An arginine on one helix of the target, acylphosphatase from Roseburia, lay at the heart of the site contacted by a modelled antibody Fv, with aromatic residues to one side and a strand to the other. All structures and changes in binding described here were computed, and none was checked by measurement.

Target sequence: MSENRKIRVFYQFNGYVQGVGFRYRMSHLAGYFGVTGWVRNEYDGSVQAELQGLPEEIDMIIQRLCQDRYIEICSMDRKELPLDETERGFHVKY

Starting design: VH: EVQLVESGGGLIQPGGSLRLSCVVSGFKLNFQDMSWIRQAPGKGLEWVSVILLEDRTSYADSVKGRFTISRDSSQNTLYLQMNSLRAEDTAVYYCARFKADTDAWGQGTLVTVSS VL: DIQMTQSPSPLSASVGDRVTITCQASQDVMDYVNWYQQKPGKAPKLLIHDATELAAGVPSRFSGSGSGTDFTFTISSLQPEDIATYYCQQALRFPYTFGGGTKVEIK

Modelled complex:
Amino acid sequence: MSENRKIRVFYQFNGYVQGVGFRYRMSHLAGYFGVTGWVRNEYDGSVQAELQGLPEEIDMIIQRLCQDRYIEICSMDRKELPLDETERGFHVKY
Amino acid sequence: EVQLVESGGGLIQPGGSLRLSCVVSGFKLNFQDMSWIRQAPGKGLEWVSVILLEDRTSYADSVKGRFTISRDSSQNTLYLQMNSLRAEDTAVYYCARFKADTDAWGQGTLVTVSS
Amino acid sequence: DIQMTQSPSPLSASVGDRVTITCQASQDVMDYVNWYQQKPGKAPKLLIHDATELAAGVPSRFSGSGSGTDFTFTISSLQPEDIATYYCQQALRFPYTFGGGTKVEIK
């Protein structure tokens, strides 16, 4: 019953988001909150991620990234996805 | 130079409404998380609300359903719409941007809710 | 909500004293604790971010330590201009919460 509040979201983050610790900071926060999914650098300079968990905790992760000294999120695209009920952990993809 | 200037405070009766404004210069508002923080006379600091980059919002329980944070990126202005005001909403209201090793605060605008 | 319990309040000390203020979070906030200075009639000013990191332009006599739930703010040698109220704040979970404040006075 607690899992019927979970969402899965895809994000693309644009701006100064590569080479600034974005992926590893997201992974650390996701581990703290118990958010599952993945994050990856893209060749166009963006970062893509899928995050699965409570909506408010996903928002808190994004908030912390926005406040980082070197991260500058200039825009993001968001798409809600079906849950992946088998997913465990959060992974940095290459 | 980063500046935040609040306005719209004043004296209002309980149950009334006010809209606070925060005019921002020195950065584009639509690329930052922005918060309202308040301080009742002689009291500590209380976070009120935040608006995130994608316009997702969060509120303190004491103001949920009564206050609405919003922004107009074309005018680089943050707003706080305050409805159903109560005496305990009496405070100086600050707008703020939090960013790692720096922060930016306005000088505040006083809201007094008294009959 | 995460409660931030701050002590002492108030605090009196002499110029040159080491001043220590503590803050306890009601649950783990990692290192996402900030320390602010507020002088009468002014907005708060950030001194320490992320528990231990000095904010830009802040004198080195200010420092912070801790992680998890227990945090400490220190002024190594109190100066007259340090008369102010100091607040801790957790900045991990909404609502962001502040400690009750510590008014530092010169005796």

Numbering runs sequentially along each chain. Binder residues are marked VH or VL, and unmarked residues, such as that arginine, Arg64, belong to the target.

The VH E54G/VL Y32F variant was set against the starting design, and its predicted binding was indistinguishable. VH Gly54 in CDR-H2 gave up a hydrogen bond to Tyr11 but also removed a negative charge near Asp59, effects that may have cancelled. VL Phe32 in CDR-L1 still lay against Leu29 and Arg64.

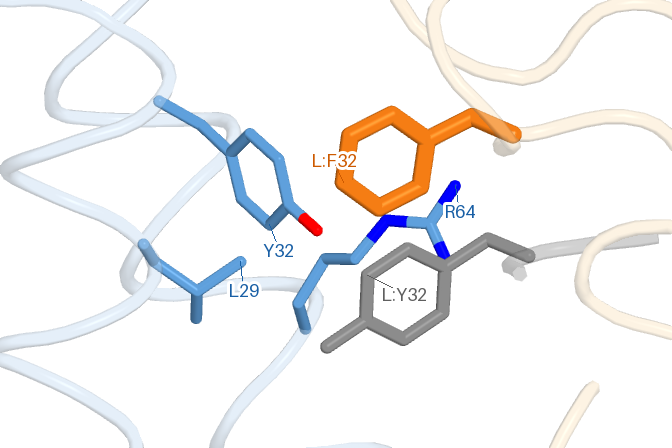
VL Y32F near Leu29 and Arg64, with the old side chain gray, the new one orange and target residues blue. Dashes in these pictures mark polar contacts in a single prediction; the discussion ignores those that don't recur across predictions.

Against the target, VH K99F/VL R93T was predicted to perform far worse than the starting design. VH Lys99 in CDR-H3 had formed a salt bridge with Glu72 and hydrogen bonds to the backbone of Cys66, Asp68 and Ile71. VL Arg93 in CDR-L3 had paired with Glu57. Neither replacement carries a charge, but the complex could not be modelled reliably, leaving the cause uncertain.

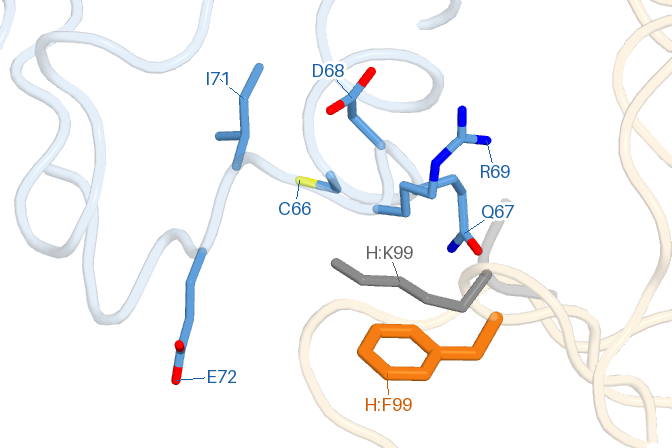
VH K99F with Cys66, Asp68, Ile71 and Glu72.

In simulations, VH F31Y/D33Y/D101T with VL L92F was predicted to bind far less favorably than the starting design. VH Tyr31 shifted from Cys74 to Ser75, VH Tyr33 hydrogen-bonded to the helix backbone, and VL Phe92 kept its aromatic neighbors. VH Thr101 lost the salt bridge to Arg69, which, with possible crowding by the larger rings, may explain the decline.

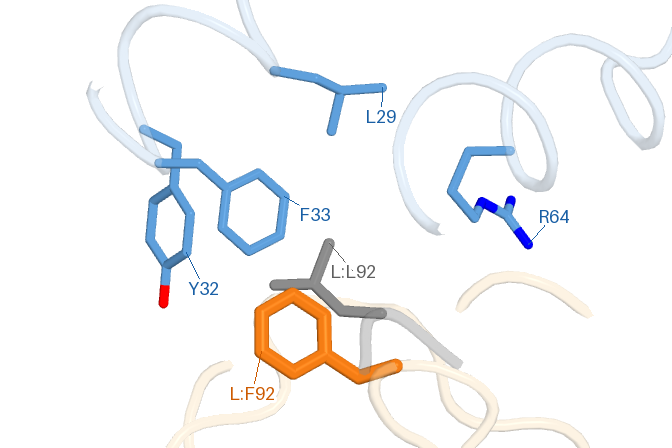
VL L92F beside Tyr32 and Phe33.

The predicted binding of VH D33V/VL L92I was superior to that of the starting design. In CDR-H1, VH Val33 retained contact with Gln63 and added Cys66, while VL Ile92 stayed against Tyr32 and Phe33. A small nonpolar group plausibly suited the helix face better than a carboxylate with no charged partner, although neither edit was tested alone. Both were carried forward.

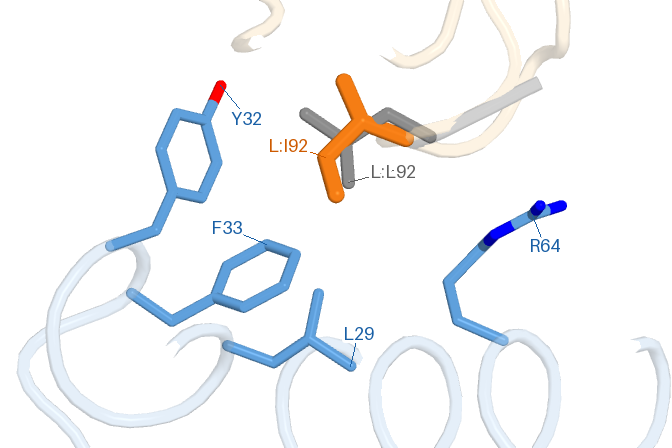
VL L92I beside Tyr32 and Phe33.

VH R56I/D101G with VL Y32E/Y96L was computed to perform far worse than the best design so far. VL Glu32 gained salt bridges to Arg25 and Arg64 but left Leu29. The VH edits removed salt bridges to Asp59 and Arg69, and VL Leu96 could not hydrogen-bond to Gln63. The new ion pairs apparently failed to offset these losses.

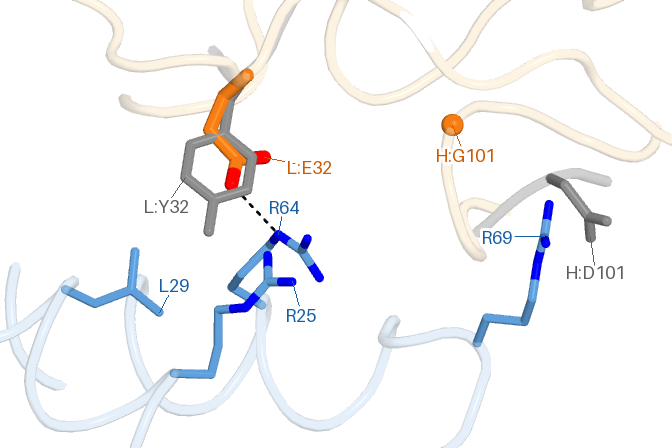
VL Y32E and VH D101G with Arg25, Leu29, Arg64 and Arg69.

In the modelled complex, VH E54L/R56I with VL M30L/A91D was expected to bind less favorably than the best design so far. VH Leu54 kept Met76 and Arg78, VH Ile56 lost the Asp59 salt bridge, and VL Leu30 added His28. VL Asp91 exchanged a backbone hydrogen bond to Arg64 for a salt bridge, which may not have repaid the cost of shielding a charge from water.

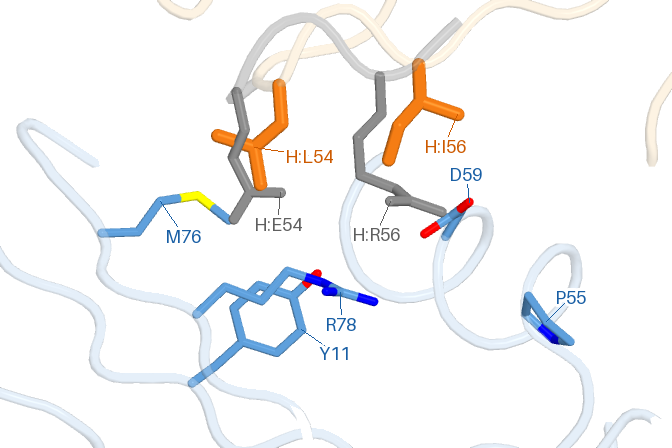
VH E54L/R56I near Asp59, Met76 and Arg78.

Set against the best design so far, VH L52N/VL V29I was indistinguishable in predicted binding. VH Asn52 largely withdrew from Asp59 and Gln63, and VL Ile29, like the valine, only grazed Tyr32. The packing of VH Leu52 therefore seemed to contribute little.

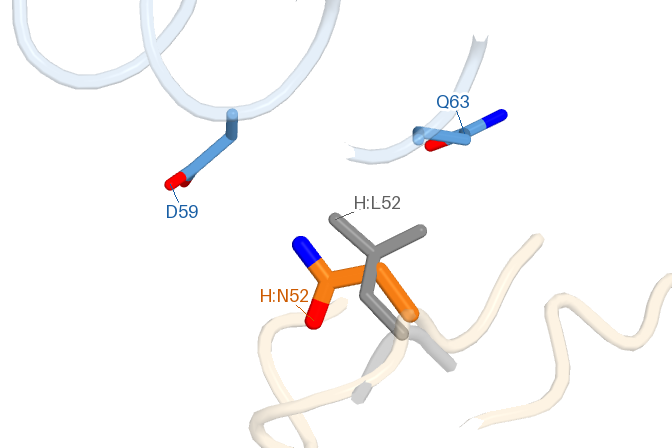
VH L52N near Asp59 and Gln63.

VH F98V/VL F94M was expected to perform on par with the best design so far. VH Val98 rested against Gln67 in place of a backbone hydrogen bond, and VL Met94 kept Met60 but not Gln63. Neither position appeared to require a ring.

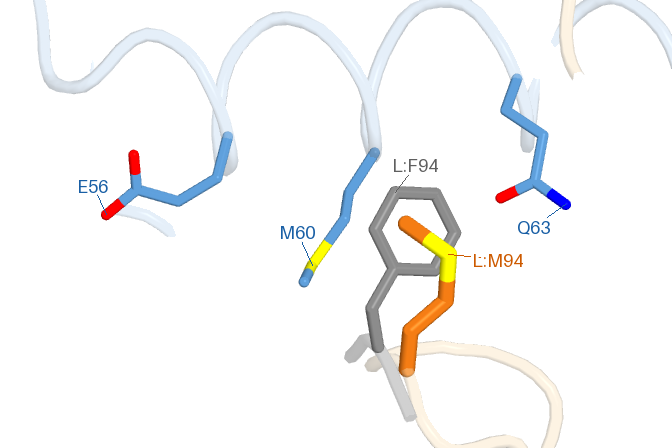
VL F94M near Met60 and Gln63.

The computed binding of VH L53F/VL Y96S was less favorable than that of the best design so far. VH Phe53 traded Ile73 for Ile62, remaining on Cys66 and Met76. VL Ser96, probably too short to reach Gln63, lost both packing and a hydrogen bond there, and the VL Ala91 backbone bond to Arg64 also disappeared.

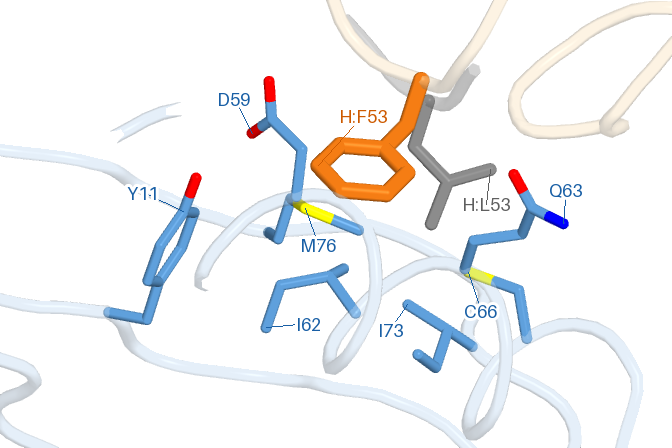
VH L53F among Ile62, Cys66, Ile73 and Met76.

For VL Y32F/F94Y, predicted binding could not be distinguished from that of the best design so far. VL Phe32 again preserved contact with Leu29 and Arg64, suggesting that the ring mattered more than the hydroxyl. VL Tyr94 added a hydrogen bond to Gln63 without evident net benefit.

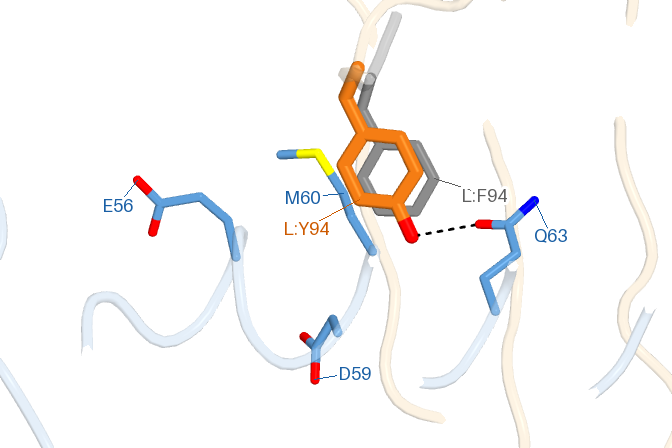
VL F94Y near Met60 and Gln63.

VH F31L/K99H with VL Q27V/F94I performed on par with the best design so far in the calculations. VH Leu31 moved to Cys74, VL Ile94 kept only Met60, and VL position 27 stayed clear of the target. VH His99 replaced the lysine's whole polar network with packing on Arg69. The contacts did not explain why this was tolerated.

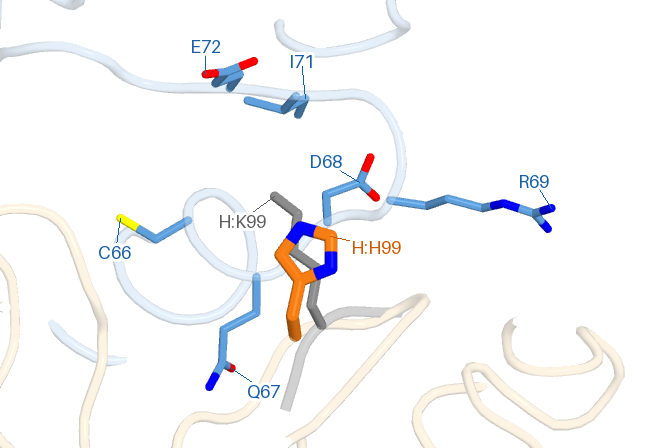
VH K99H with Asp68, Arg69, Ile71 and Glu72.

In simulations, VH F31W/VL D28F was predicted to bind as favorably as the best design so far. VH Trp31 spread from Ser75 to Cys74 and Met76 and hydrogen-bonded to the Cys74 backbone, while VL Phe28 added packing on Tyr32. Broader contact at these two flanks seemed to bring little.

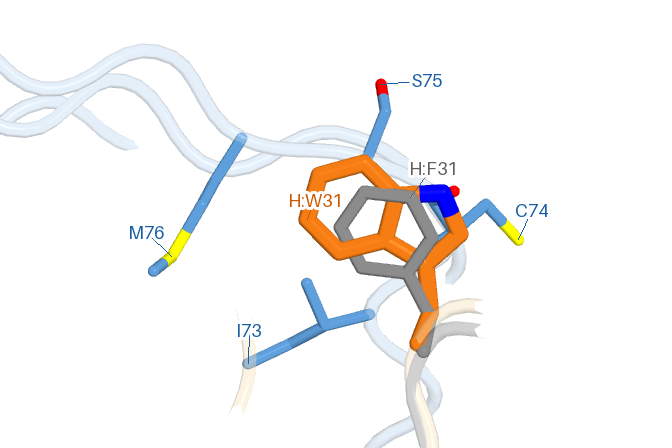
VH F31W along Cys74, Ser75 and Met76.

The predicted binding of VH E54D/R56T/F98Y with VL R93E was far inferior to that of the best design so far. VH Asp54 sat near Asp59, VH Thr56 lost its hold on that residue, and VH Tyr98 lay against Gln67. VL Glu93 hydrogen-bonded to Tyr32 but forfeited the Glu57 salt bridge. A more negative binder probably suited this acidic stretch of helix poorly.

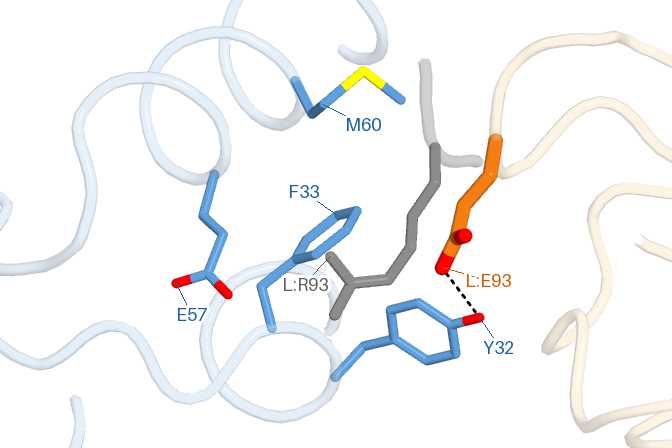
VL R93E with Tyr32, Phe33, Glu57 and Met60.

VH F31Y with VL Y32R/A91S/I92L was predicted to perform far worse than the best design so far. VH Tyr31 added Cys74, and VL Leu92 kept the same partners. VL Arg32, however, left Leu29 and placed a positive charge beside Arg64, while VL Ser91 lost the backbone bond to that arginine. Disruption around Arg64 was a likely cause.

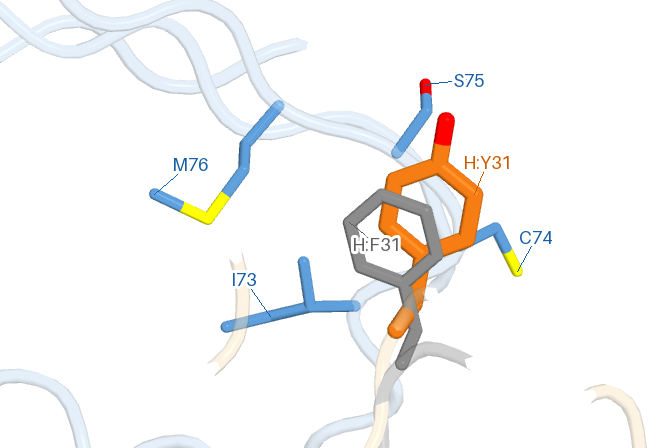
VH F31Y beside Cys74 and Ser75.

In the modelled complex, VL M30E/F94Y was predicted to bind more favorably than the best design so far. VL Glu30 in CDR-L1 kept the methionine's contact with Tyr32 and added a hydrogen bond to His28, a natural partner for a carboxylate. VL Tyr94 hydrogen-bonded to Gln63 as VL Tyr96 ceased to. The earlier neutral variant containing VL F94Y pointed toward the glutamate without isolating it. Both edits were retained.

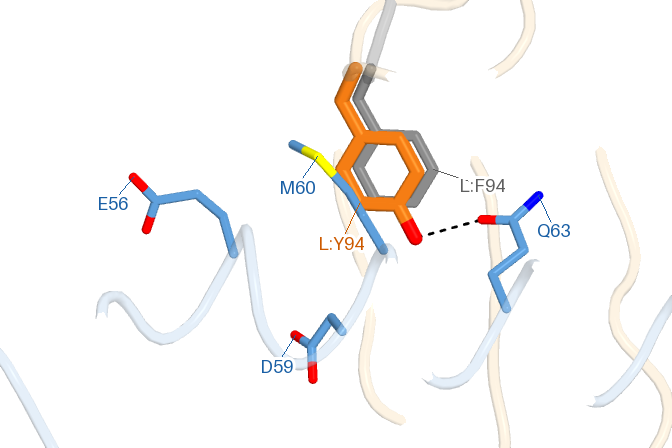
VL F94Y with Met60 and Gln63.

Compared with the best design so far, VH L52F/VL Y32E had far inferior predicted binding. VH Phe52 kept Asp59 and Gln63, and VL Glu32 again paired with Arg25 and Arg64 while abandoning Leu29. Every variant with a charge at VL position 32 had fared badly, suggesting a need for the ring, though other edits always accompanied it.

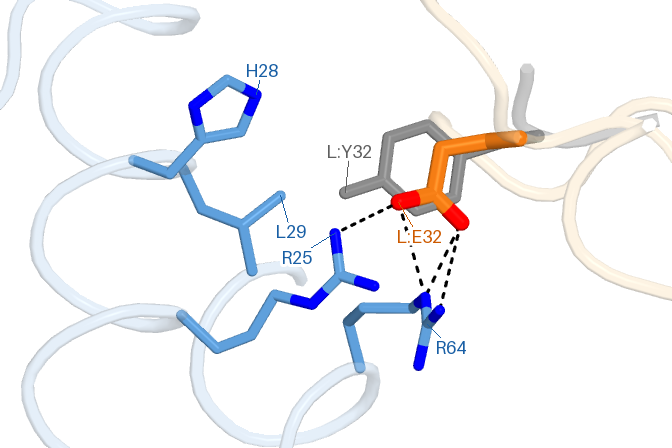
VL Y32E with Arg25, Leu29 and Arg64.

VH V33F/VL I92Q was computed to perform far worse than the best design so far. VH Phe33 touched only Gln63, whereas the valine had also reached Cys66 and Gln67. VL Gln92 hydrogen-bonded to Tyr32 but lost Phe33. Excess bulk at the first position or polarity at the second may have spoiled the fit.

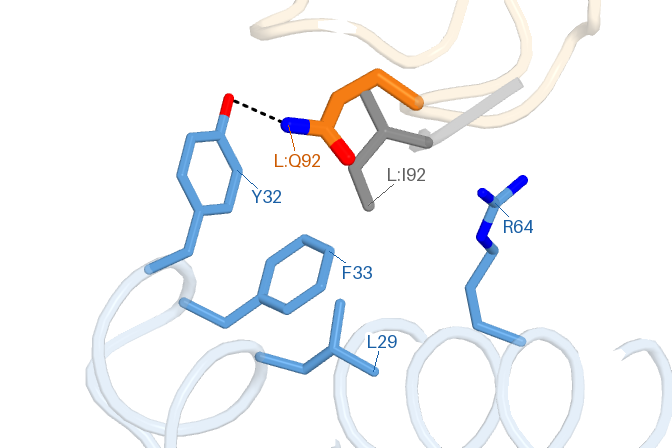
VL I92Q beside Tyr32 and Phe33.

In simulations, VH R56I/S58Y/F98L with VL A55N was predicted to bind more favorably than the best design so far. VH Ile56 gave up the Asp59 salt bridge and a like charge beside Arg78 while still touching both. VH Tyr58, unlike the serine, reached Glu56 and Asp59 and hydrogen-bonded to the latter, perhaps supplying what earlier VH R56I variants had lacked. VH Leu98 and VL Asn55 made only glancing contacts, but VL His49 and VL Glu53 newly engaged Arg69. All four edits were kept, their separate contributions unresolved.

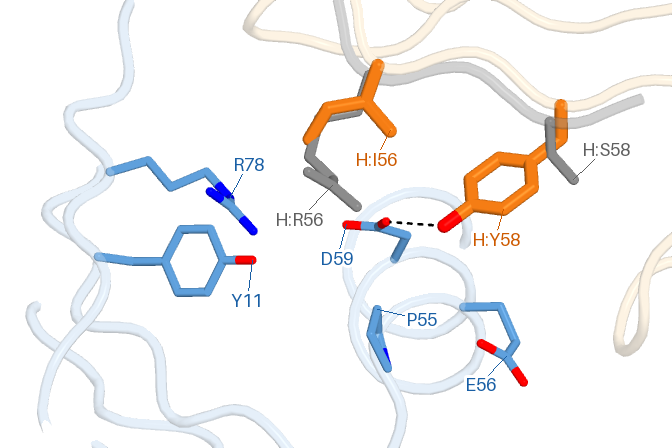
VH R56I/S58Y near Glu56, Asp59 and Arg78.

The best design overall combined VH D33V/R56I/S58Y/F98L with VL M30E/A55N/L92I/F94Y. Its interface was modelled with confidence, and its predicted binding was far better than at the start.

Final design: VH: EVQLVESGGGLIQPGGSLRLSCVVSGFKLNFQVMSWIRQAPGKGLEWVSVILLEDITYYADSVKGRFTISRDSSQNTLYLQMNSLRAEDTAVYYCARLKADTDAWGQGTLVTVSS VL: DIQMTQSPSPLSASVGDRVTITCQASQDVEDYVNWYQQKPGKAPKLLIHDATELNAGVPSRFSGSGSGTDFTFTISSLQPEDIATYYCQQAIRYPYTFGGGTKVEIK

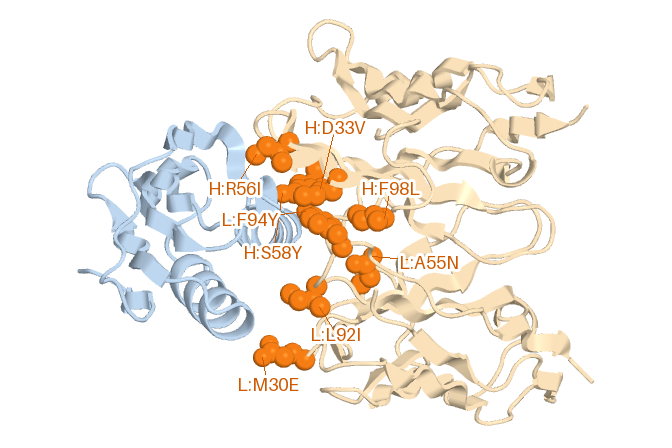
The final complex, with the target pale blue, the binder pale orange and side chains differing from the start as orange spheres.

The predictions favored a small nonpolar residue at VH 33 against Gln63 and Cys66, an aliphatic one at VL 92 against Tyr32 and Phe33, and a ring at VL 32 over Leu29 and Arg64. They also favored glutamate at VL 30 for His28, and tyrosine at VH 58 with isoleucine at VH 56 around Asp59. Variants that replaced VL Ala91, VL Arg93, VL Tyr96 or VH Asp101 always declined, arguing for keeping their contacts with Arg64, Glu57, Gln63 and Arg69, respectively. VH 31, VH 98 and VL 94 were more permissive. Although edits were never tested singly, the predictions counselled against charge at VL 32, rings at VH 33, added negative charge near Glu57 and Asp59, and trading nonpolar packing for a new salt bridge.